Scientist: The residue that catches my eye is a phenylalanine in a loop of our target, a PAS domain S-box-containing protein. The binder is a 63-residue minibinder.

Target: MNESTLELFEDLDIKVLLRVLDNLPCDVSFVDKDDNVVYFNLPREGRTFARTKLDIGRKVQKCHPPKSLHLVQKILDDFRAKKRKSADFWINFEGRFLYIRYFPVYDENGDYYGTLEVMQDVKEIQKLQGEKRLLDDENSAE

Starting binder: MTEQEKIILKLVEKLQKEHPELDPVPVFRKPDGTLKAWFYGEDGEEKVIFEVKPNLEVIKKEF

In silico complex, binder last:
């Protein structure tokens, strides 16, 4: 038996949550069950793909190049039919290495709420080696 | 909204009004801070590209 997220976090103000999401180092977007863009975060350093108020209510199919549209549609249809648990891909694009992931979101009854997109430039993450403990870079002589 | 963002969004809006047959994608922020916008034709090919540099220099390419 799962505890409800709403019960666990009943005191969390939605405005605080939105600011938390704005501090993720990635572009987050959510489209509803009708494929309308209804949310995107506003990261401190700016989104990699800028969006504005004008994108709210726009069909997600209108946000993709024509050549990829049928693949986007298939992923959304598979999520509605519960035939796919997620989708990801990655590309080199204009000096960035983009890792893009799609996740379906369902309600408590298993009904489709929409699709979450998470996109991150992982070029610098690919270079990480070894360990860095908290504040290790502050131990250097000035 | 930065001045750079205002400039490129105005360029995108103007081109969409003048050429509704062209499909824009969301504006892309390059690592050097340049903003880039693409418009595709019905054949899926790039037709117009705008770039706005951090110093506000505007570059337009047509194909």
């Amino acid at each position: 038996m799962n505890e409800s997220t709403l019960e666990l976090f009943e005191d969390l103000d939605i405005k605080v949550l939105l600011r938390v999401l704005d501090n993720l180092p990635c572009d987050v977007s959510f489209v509803d069950k009708d494929d309308n863009v209804v949310y995107f975060n506003l990261p401190r350093e700016g989104r990699t793909f800028a969006r504005t108020k004008l994108d709210i209510g726009r069909k997600v199919q209108k946000c993709h190049p024509p050549k990829s549209l049928h693949l986007v549609q298939k992923i959304l249809d598979d999520f509605r039919a519960k035939k796919r648990k997620s989708a990801d891909f990655w590309i080199n694009f204009e000096g960035r290495f983009l890792y893009i992931r799609y996740f379906p979101v369902y309600d408590e009854n298993g009904d489709y709420y929409g699709t979450l997109e998470v996109m991150q430039d992982v070029k610098e993450i690919q270079k990480l080696q070894g360990e860095k403990r908290l504040l290790d870079d502050e131990n250097s002589a000035e | 909204m930065t001045e750079q963002e205002k400039i490129i969004l105005k360029l995108v809006e103007k081109l969409q009004k003048e050429h509704p047959e062209l499909d824009p994608v969301p504006v892309f922020r390059k690592p050097d801070g340049t903003l880039k916008a693409w418009f595709y034709g019905e054949d899926g090919e790039e037709k117009v590209i705008f770039e706005v540099k951090p110093n506000l220099e505007v570059i337009k390419k047509e194909f």

Colleague: That is the target's Phe49, in the loop running alongside the binder's first strand. All the structures and effects we discuss are computed, and none is confirmed by experiment. Each step is compared with the parent sequence, the best design so far.

Scientist: Start with F28M/R29L/G44D. The binder's Phe28 rests against the target's Thr48, Phe49, Phe93, Glu94 and Arg96. Its Arg29 hydrogen-bonds to Arg47, Thr48 and Arg96, and Gly44 grazes Lys67. What happens to binding?

Colleague: It likely goes down. The complex is too uncertain to read contacts from, and with three edits together I can't blame any one.

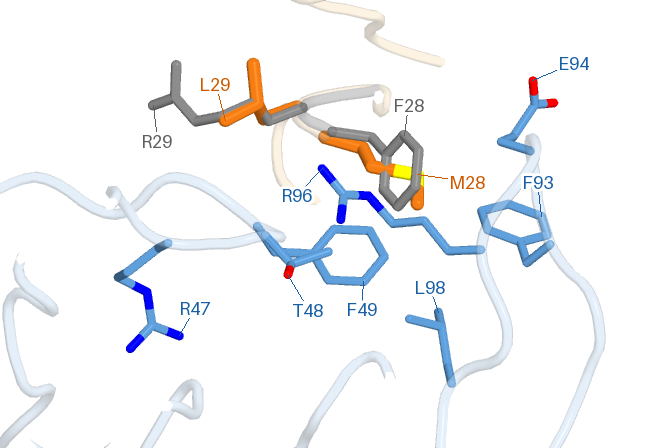
F28M/R29L near the target's Thr48, Phe49 and Phe93, with old side chains gray, new ones orange and target residues blue. Here and below, any dashes link polar atoms that lie close in one sampled model; some don't hold up in repeat predictions, and the text doesn't count them.

Scientist: The binder's Lys30, also in the first strand, hydrogen-bonds through its backbone to the target's Arg96. Is K30F something I'd regret ordering?

Colleague: Probably; predicted binding gets worse, and no reliable arrangement emerges. Phenylalanine could make the same backbone bond, so that contact doesn't explain the loss.

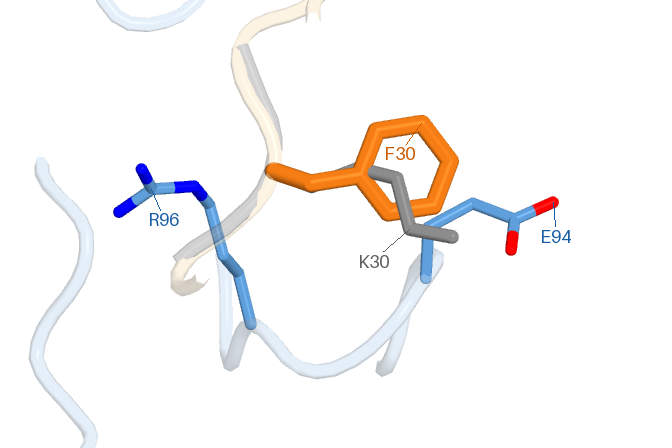
K30F near the target's Glu94 and Arg96.

Scientist: F28W/R29L/G41A changes Phe28 and Arg29 again, along with a loop glycine that brushes the target's Pro66. How would you describe its impact?

Colleague: Strongly negative, most likely, with no dependable placement of the binder. A bulkier ring and the loss of arginine's polar group are both suspects, but this step can't separate the edits.

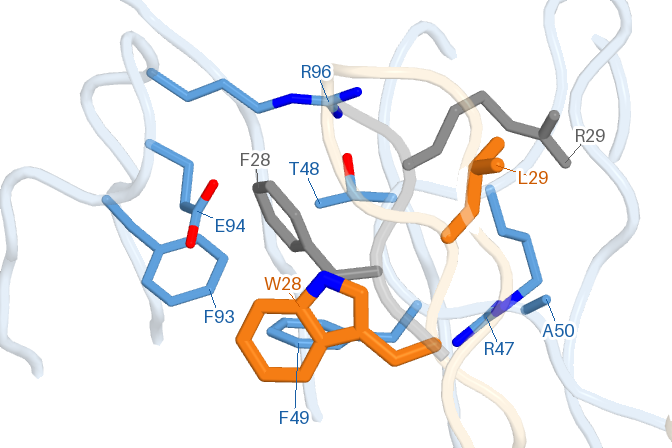
F28W/R29L near the target's Arg47, Thr48, Phe49 and Phe93.

Scientist: What happens with G44A, at the loop glycine that just reaches the target's Lys67?

Colleague: Binding likely stays put. The alanine meets the target's Pro66, and the binder's Glu13 reaches Leu54, but these peripheral contacts seem to add little. We keep the parent sequence.

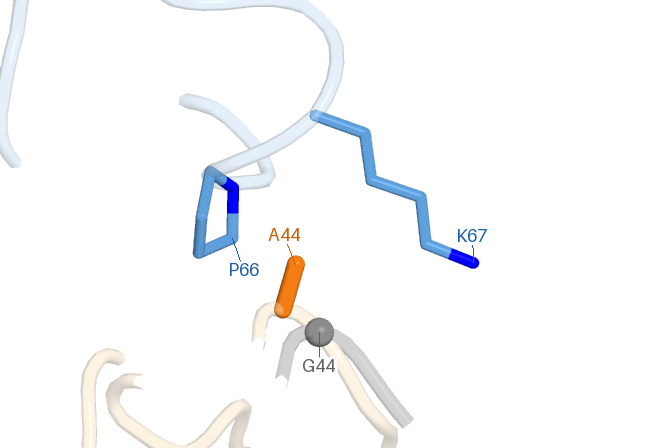
G44A near the target's Pro66 and Lys67.

Scientist: F28Y adds a hydroxyl to the ring lying between the target's Phe49 and Phe93. Would I regret ordering it?

Colleague: Probably; modelled binding weakens, and the binder's position becomes uncertain. My inference is that this snug, partly aromatic spot offers the hydroxyl no room or no partner.

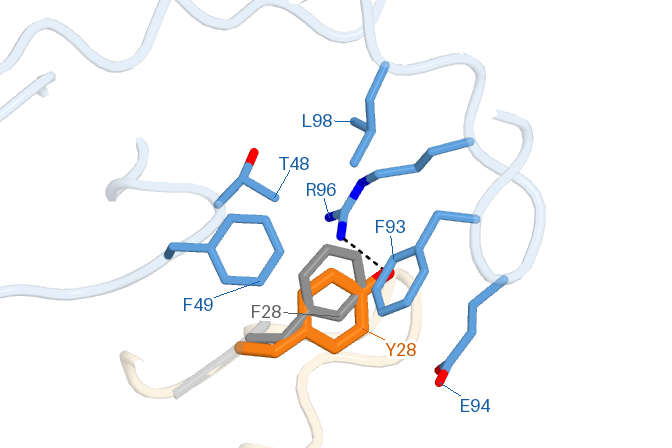
F28Y among the target's Phe49, Phe93, Arg96 and Leu98.

Scientist: The binder's Pro26, early in the first strand, touches the target's Phe49 and Cys63. What is the impact of P26A?

Colleague: Negligible, most likely. Alanine keeps Phe49 and lets go of Cys63, with small gains and losses nearby. Proline's ring appears dispensable, but the parent sequence stands.

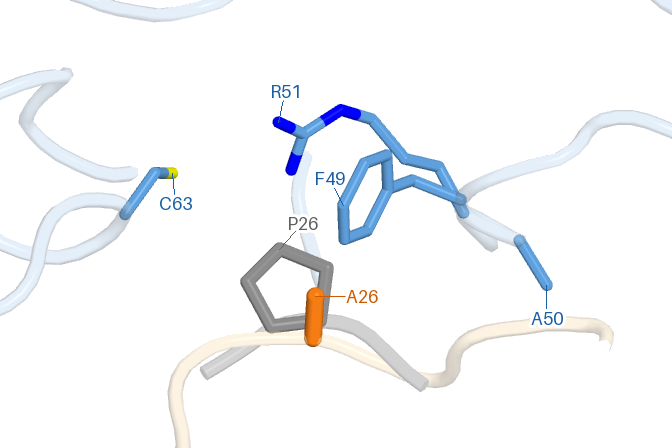
P26A near the target's Phe49 and Cys63.

Scientist: Back to Gly44, beside the target's Lys67. What does G44K do to binding?

Colleague: It likely changes little. Lysine leans on the target's Pro66, as alanine does, while the binder's Val25 slips off Pro65. With short and long side chains both tolerated, this position probably has room to spare.

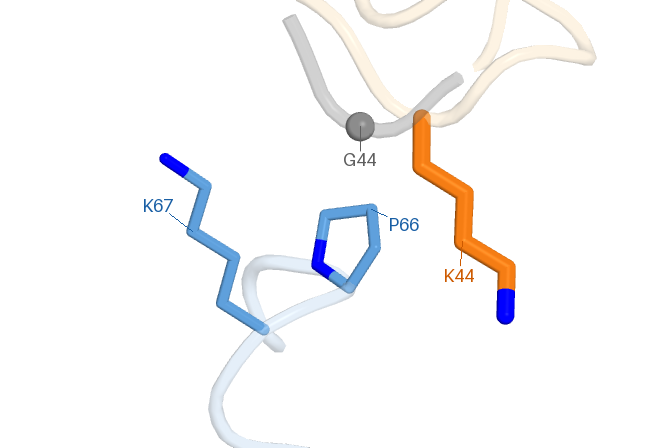
G44K near the target's Pro66 and Lys67.

Scientist: Would I regret F28W by itself, replacing the ring that contacts the target's Phe49, Phe93 and their neighbors?

Colleague: Very probably; predicted binding falls sharply, leaving no trustworthy complex. Tryptophan alone is thus enough for a loss like that of F28W/R29L/G41A. I suspect its double ring is too large for the space.

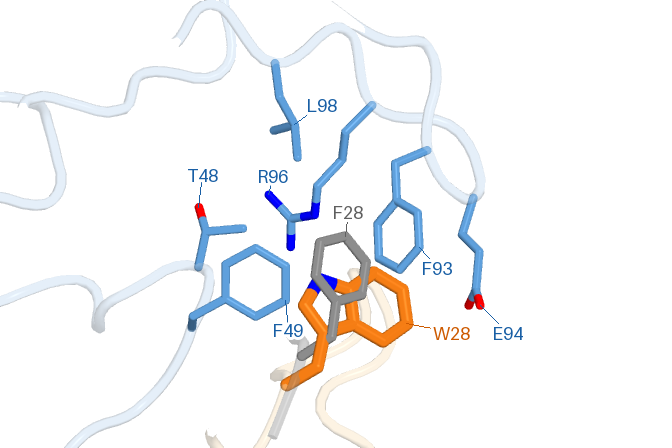
F28W among the target's Phe49, Phe93, Arg96 and Leu98.

Scientist: How would you describe P26F, at the proline lying against the target's Phe49 and Cys63?

Colleague: Positive, most likely, and it enters the parent sequence. The new ring reaches the target's Phe49, Pro65 and Phe93, apparently covering nonpolar surface that neither proline nor alanine can span. Around it, the binder's Val25 gains a backbone hydrogen bond to Arg58, Val27 settles against Ala50, and Phe28 reaches Leu98.

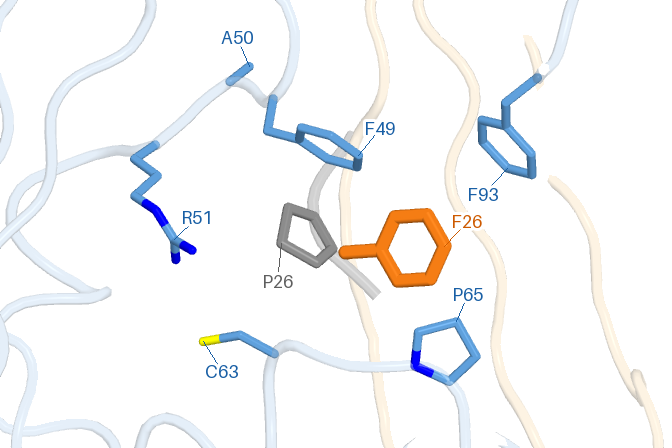
P26F among the target's Phe49, Pro65 and Phe93.

Scientist: The binder's Val27 touches the target's Ala50 and pairs with it backbone to backbone. What happens with V27M?

Colleague: Binding likely holds level, so the edit isn't kept. Methionine preserves both contacts, and the binder's Asp23 gains a salt bridge to the target's Arg58. The backbone pairing may be what matters, and either residue supplies it.

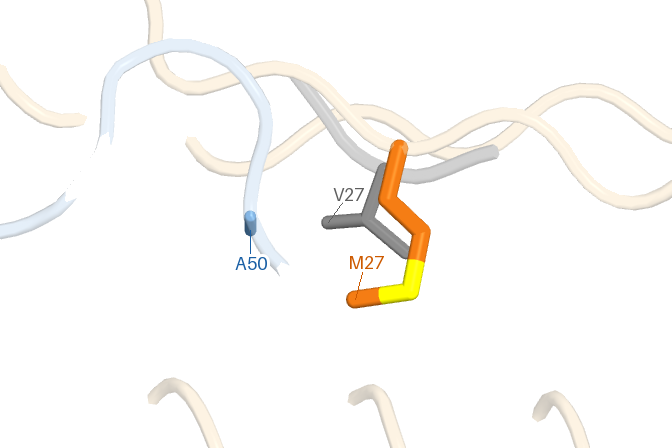
V27M beside the target's Ala50.

Scientist: In the binder's second strand, Lys36 lies against the target's Glu94 and forms a salt bridge with it. Is K36Q an order I'd regret?

Colleague: Probably; computed binding gets worse. Glutamine offers Glu94 a neutral hydrogen bond, while the binder's Phe26 loses Pro65 and Phe28 loses Leu98. In this parent sequence, giving up the charge pair may loosen the neighboring rings.

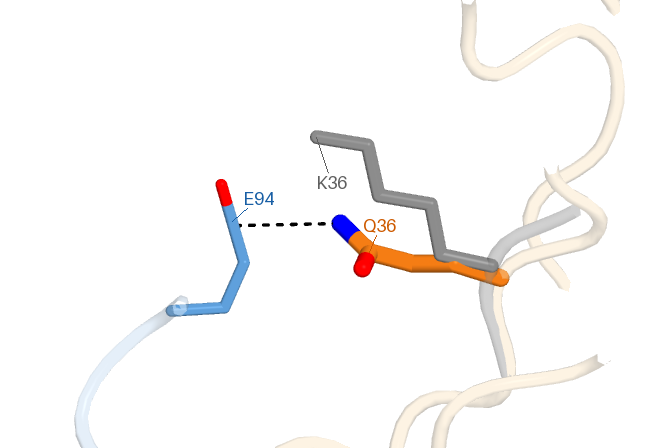
K36Q beside the target's Glu94.

Scientist: Glu3, in the binder's first helix, has no lasting contact with the target. What is the impact of E3K?

Colleague: Negligible, most likely, and we leave it out. Lysine finds no steady partner either, which may be why reversing the charge matters so little, even though the binder's Val25 loses its bond to Arg58.

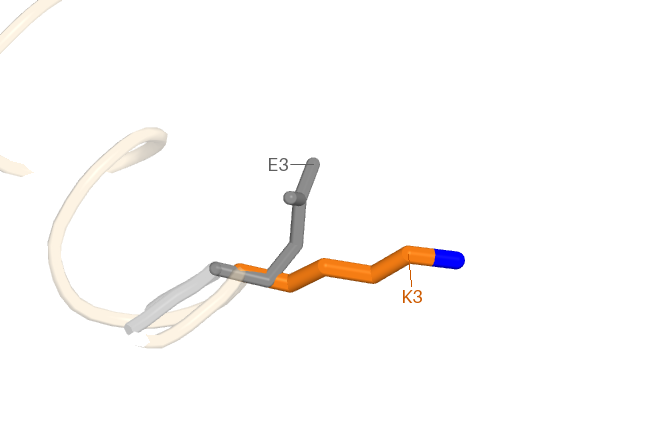
E3K, with no target residue close enough to draw.

Scientist: V27M/K36Q/E46P changes the valine at the target's Ala50, the lysine at Glu94, and a loop glutamate with no steady target contact. What happens to binding?

Colleague: It likely goes up, and all three edits join the parent sequence. Met27 keeps Ala50, Gln36 both hydrogen-bonds to Glu94 and rests against it, and Pro46 stays clear of the target. Less favorably, the binder's Arg29 loses its bond to Arg47, and its Glu51 sits near the like-charged Glu94. The contacts don't account well for the gain. Proline might stiffen its loop, but it is never tried alone, so the credit belongs to the combination.

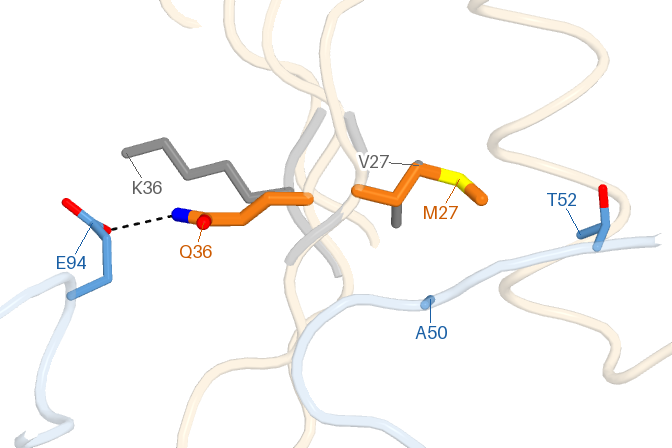
V27M/K36Q near the target's Ala50, Thr52 and Glu94.

Scientist: The binder's Arg29 now holds the target's Thr48 and Arg96 through backbone hydrogen bonds. Would I regret R29F?

Colleague: Very probably; predicted binding gets much worse. Phenylalanine keeps both bonds and touches Ala50, but the binder's Phe28 loses Thr48 and Arg96, and Val25 loses Arg58. I infer that a ring here unsettles the strand, despite new contacts elsewhere. Both variants carrying leucine here also fare worse, though other edits cloud those results.

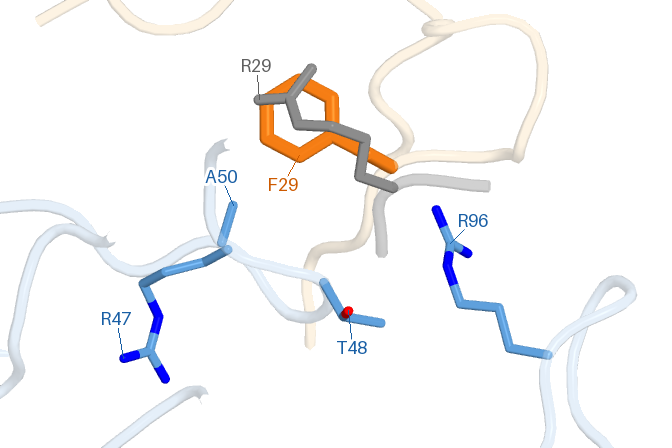
R29F near the target's Thr48, Ala50 and Arg96.

Scientist: The binder's Phe28 currently touches the target's Thr48, Phe49, Phe93, Glu94, Arg96 and Leu98. How would you describe F28K?

Colleague: Strongly negative, most likely. Lysine forms a salt bridge with Glu94 but otherwise retains only Phe93, and the binder's Pro24 and Val25 lose their bonds to Arg58. A charge pair seems a poor substitute for filling this pocket. Taken with tyrosine and tryptophan, that suggests both shape and nonpolar character count.

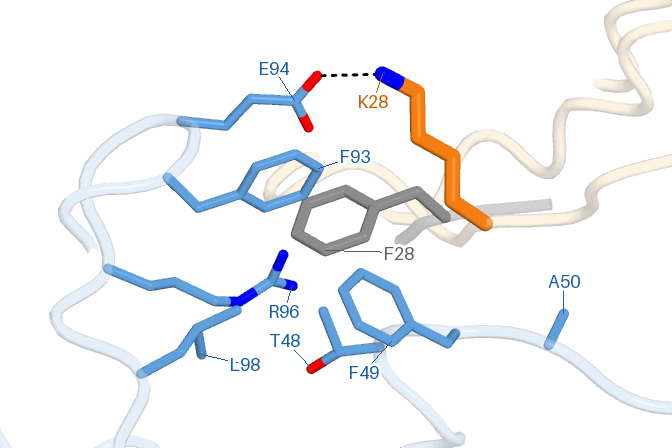
F28K among the target's Phe49, Phe93 and Glu94.

Scientist: Ala37, in the binder's second strand, makes no steady target contact. What happens with A37Q?

Colleague: Binding likely goes up, and the edit is carried forward. Glutamine doesn't engage the target either, but the binder's Met1 reaches Thr52, its Leu9 meets Leu54, and its Arg29 regains the bond to Arg47's backbone. The effect is presumably indirect, perhaps through how the binder's helix sits against its strands.

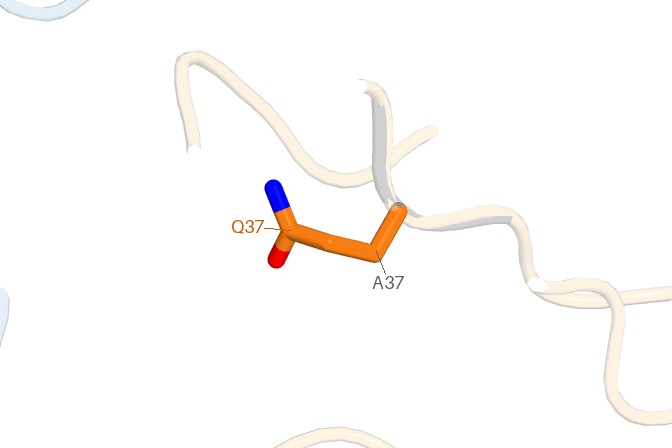
A37Q, with no target residue close enough to draw.

Scientist: The binder's Gln36 rests on the target's Glu94 and hydrogen-bonds to it. Is Q36F something I'd regret?

Colleague: Very probably; modelled binding drops steeply. The ring touches Phe93 and Glu94 but can't supply that hydrogen bond. The binder's Lys30 picks up a salt bridge to Glu94, yet Phe26 loses Pro65, Met1 loses Thr52, and Leu9 shifts from Leu54 to Thr52. Glu94 seems to want a polar partner at position 36, as lysine or glutamine can be.

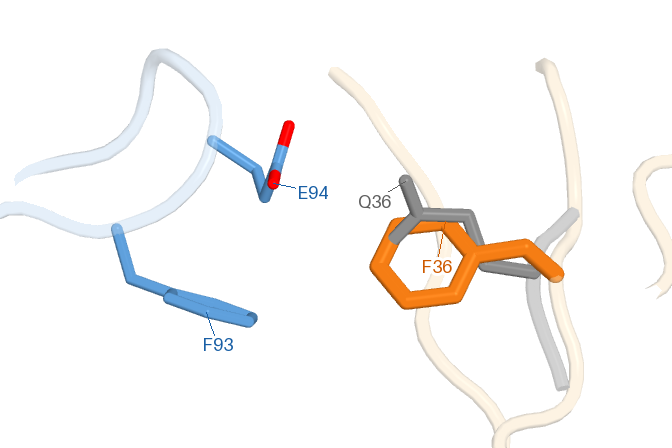
Q36F near the target's Phe93 and Glu94.

Scientist: Which design comes out best overall?

Colleague: The one carrying P26F/V27M/K36Q/A37Q/E46P. It is predicted to bind far better than the starting binder, with a confidently modelled interface.

Its sequence is: MTEQEKIILKLVEKLQKEHPELDPVFMFRKPDGTLQQWFYGEDGEPKVIFEVKPNLEVIKKEF

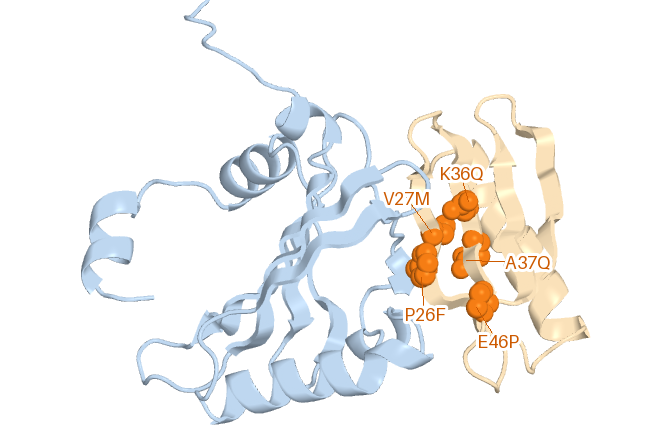
The final complex, with the target pale blue, the binder pale orange and side chains that differ from the start as orange spheres.

Scientist: So what does this target want from a binder?

Colleague: The predictions favor a strand laid along the target's loop, with backbone hydrogen bonds from binder positions 24 and 25 to Arg58, 27 to Ala50, 29 to Thr48, and 29 and 30 to Arg96. On that strand they favor phenylalanines at 26 and 28, both against the target's Phe49 and Phe93, and arginine at 29, reaching Arg47's backbone. Valine or methionine serves at 27.

At 36 they favor a hydrogen-bond donor for Glu94: lysine when that position alone is changed, or glutamine together with Met27 and Pro46. Gln37 appears to help indirectly. The binder's Trp38 and Tyr40 cover the target's Phe93 and Pro65/Pro66, and Glu45 pairs with Lys67, though none of these three is varied. Positions 3 and 44 tolerate the single edits tried.

The predictions argue against tyrosine, tryptophan or lysine at 28, and against phenylalanine at 29, 30 or 36. An added ring is favored at 26, where the target has nonpolar surface left to cover.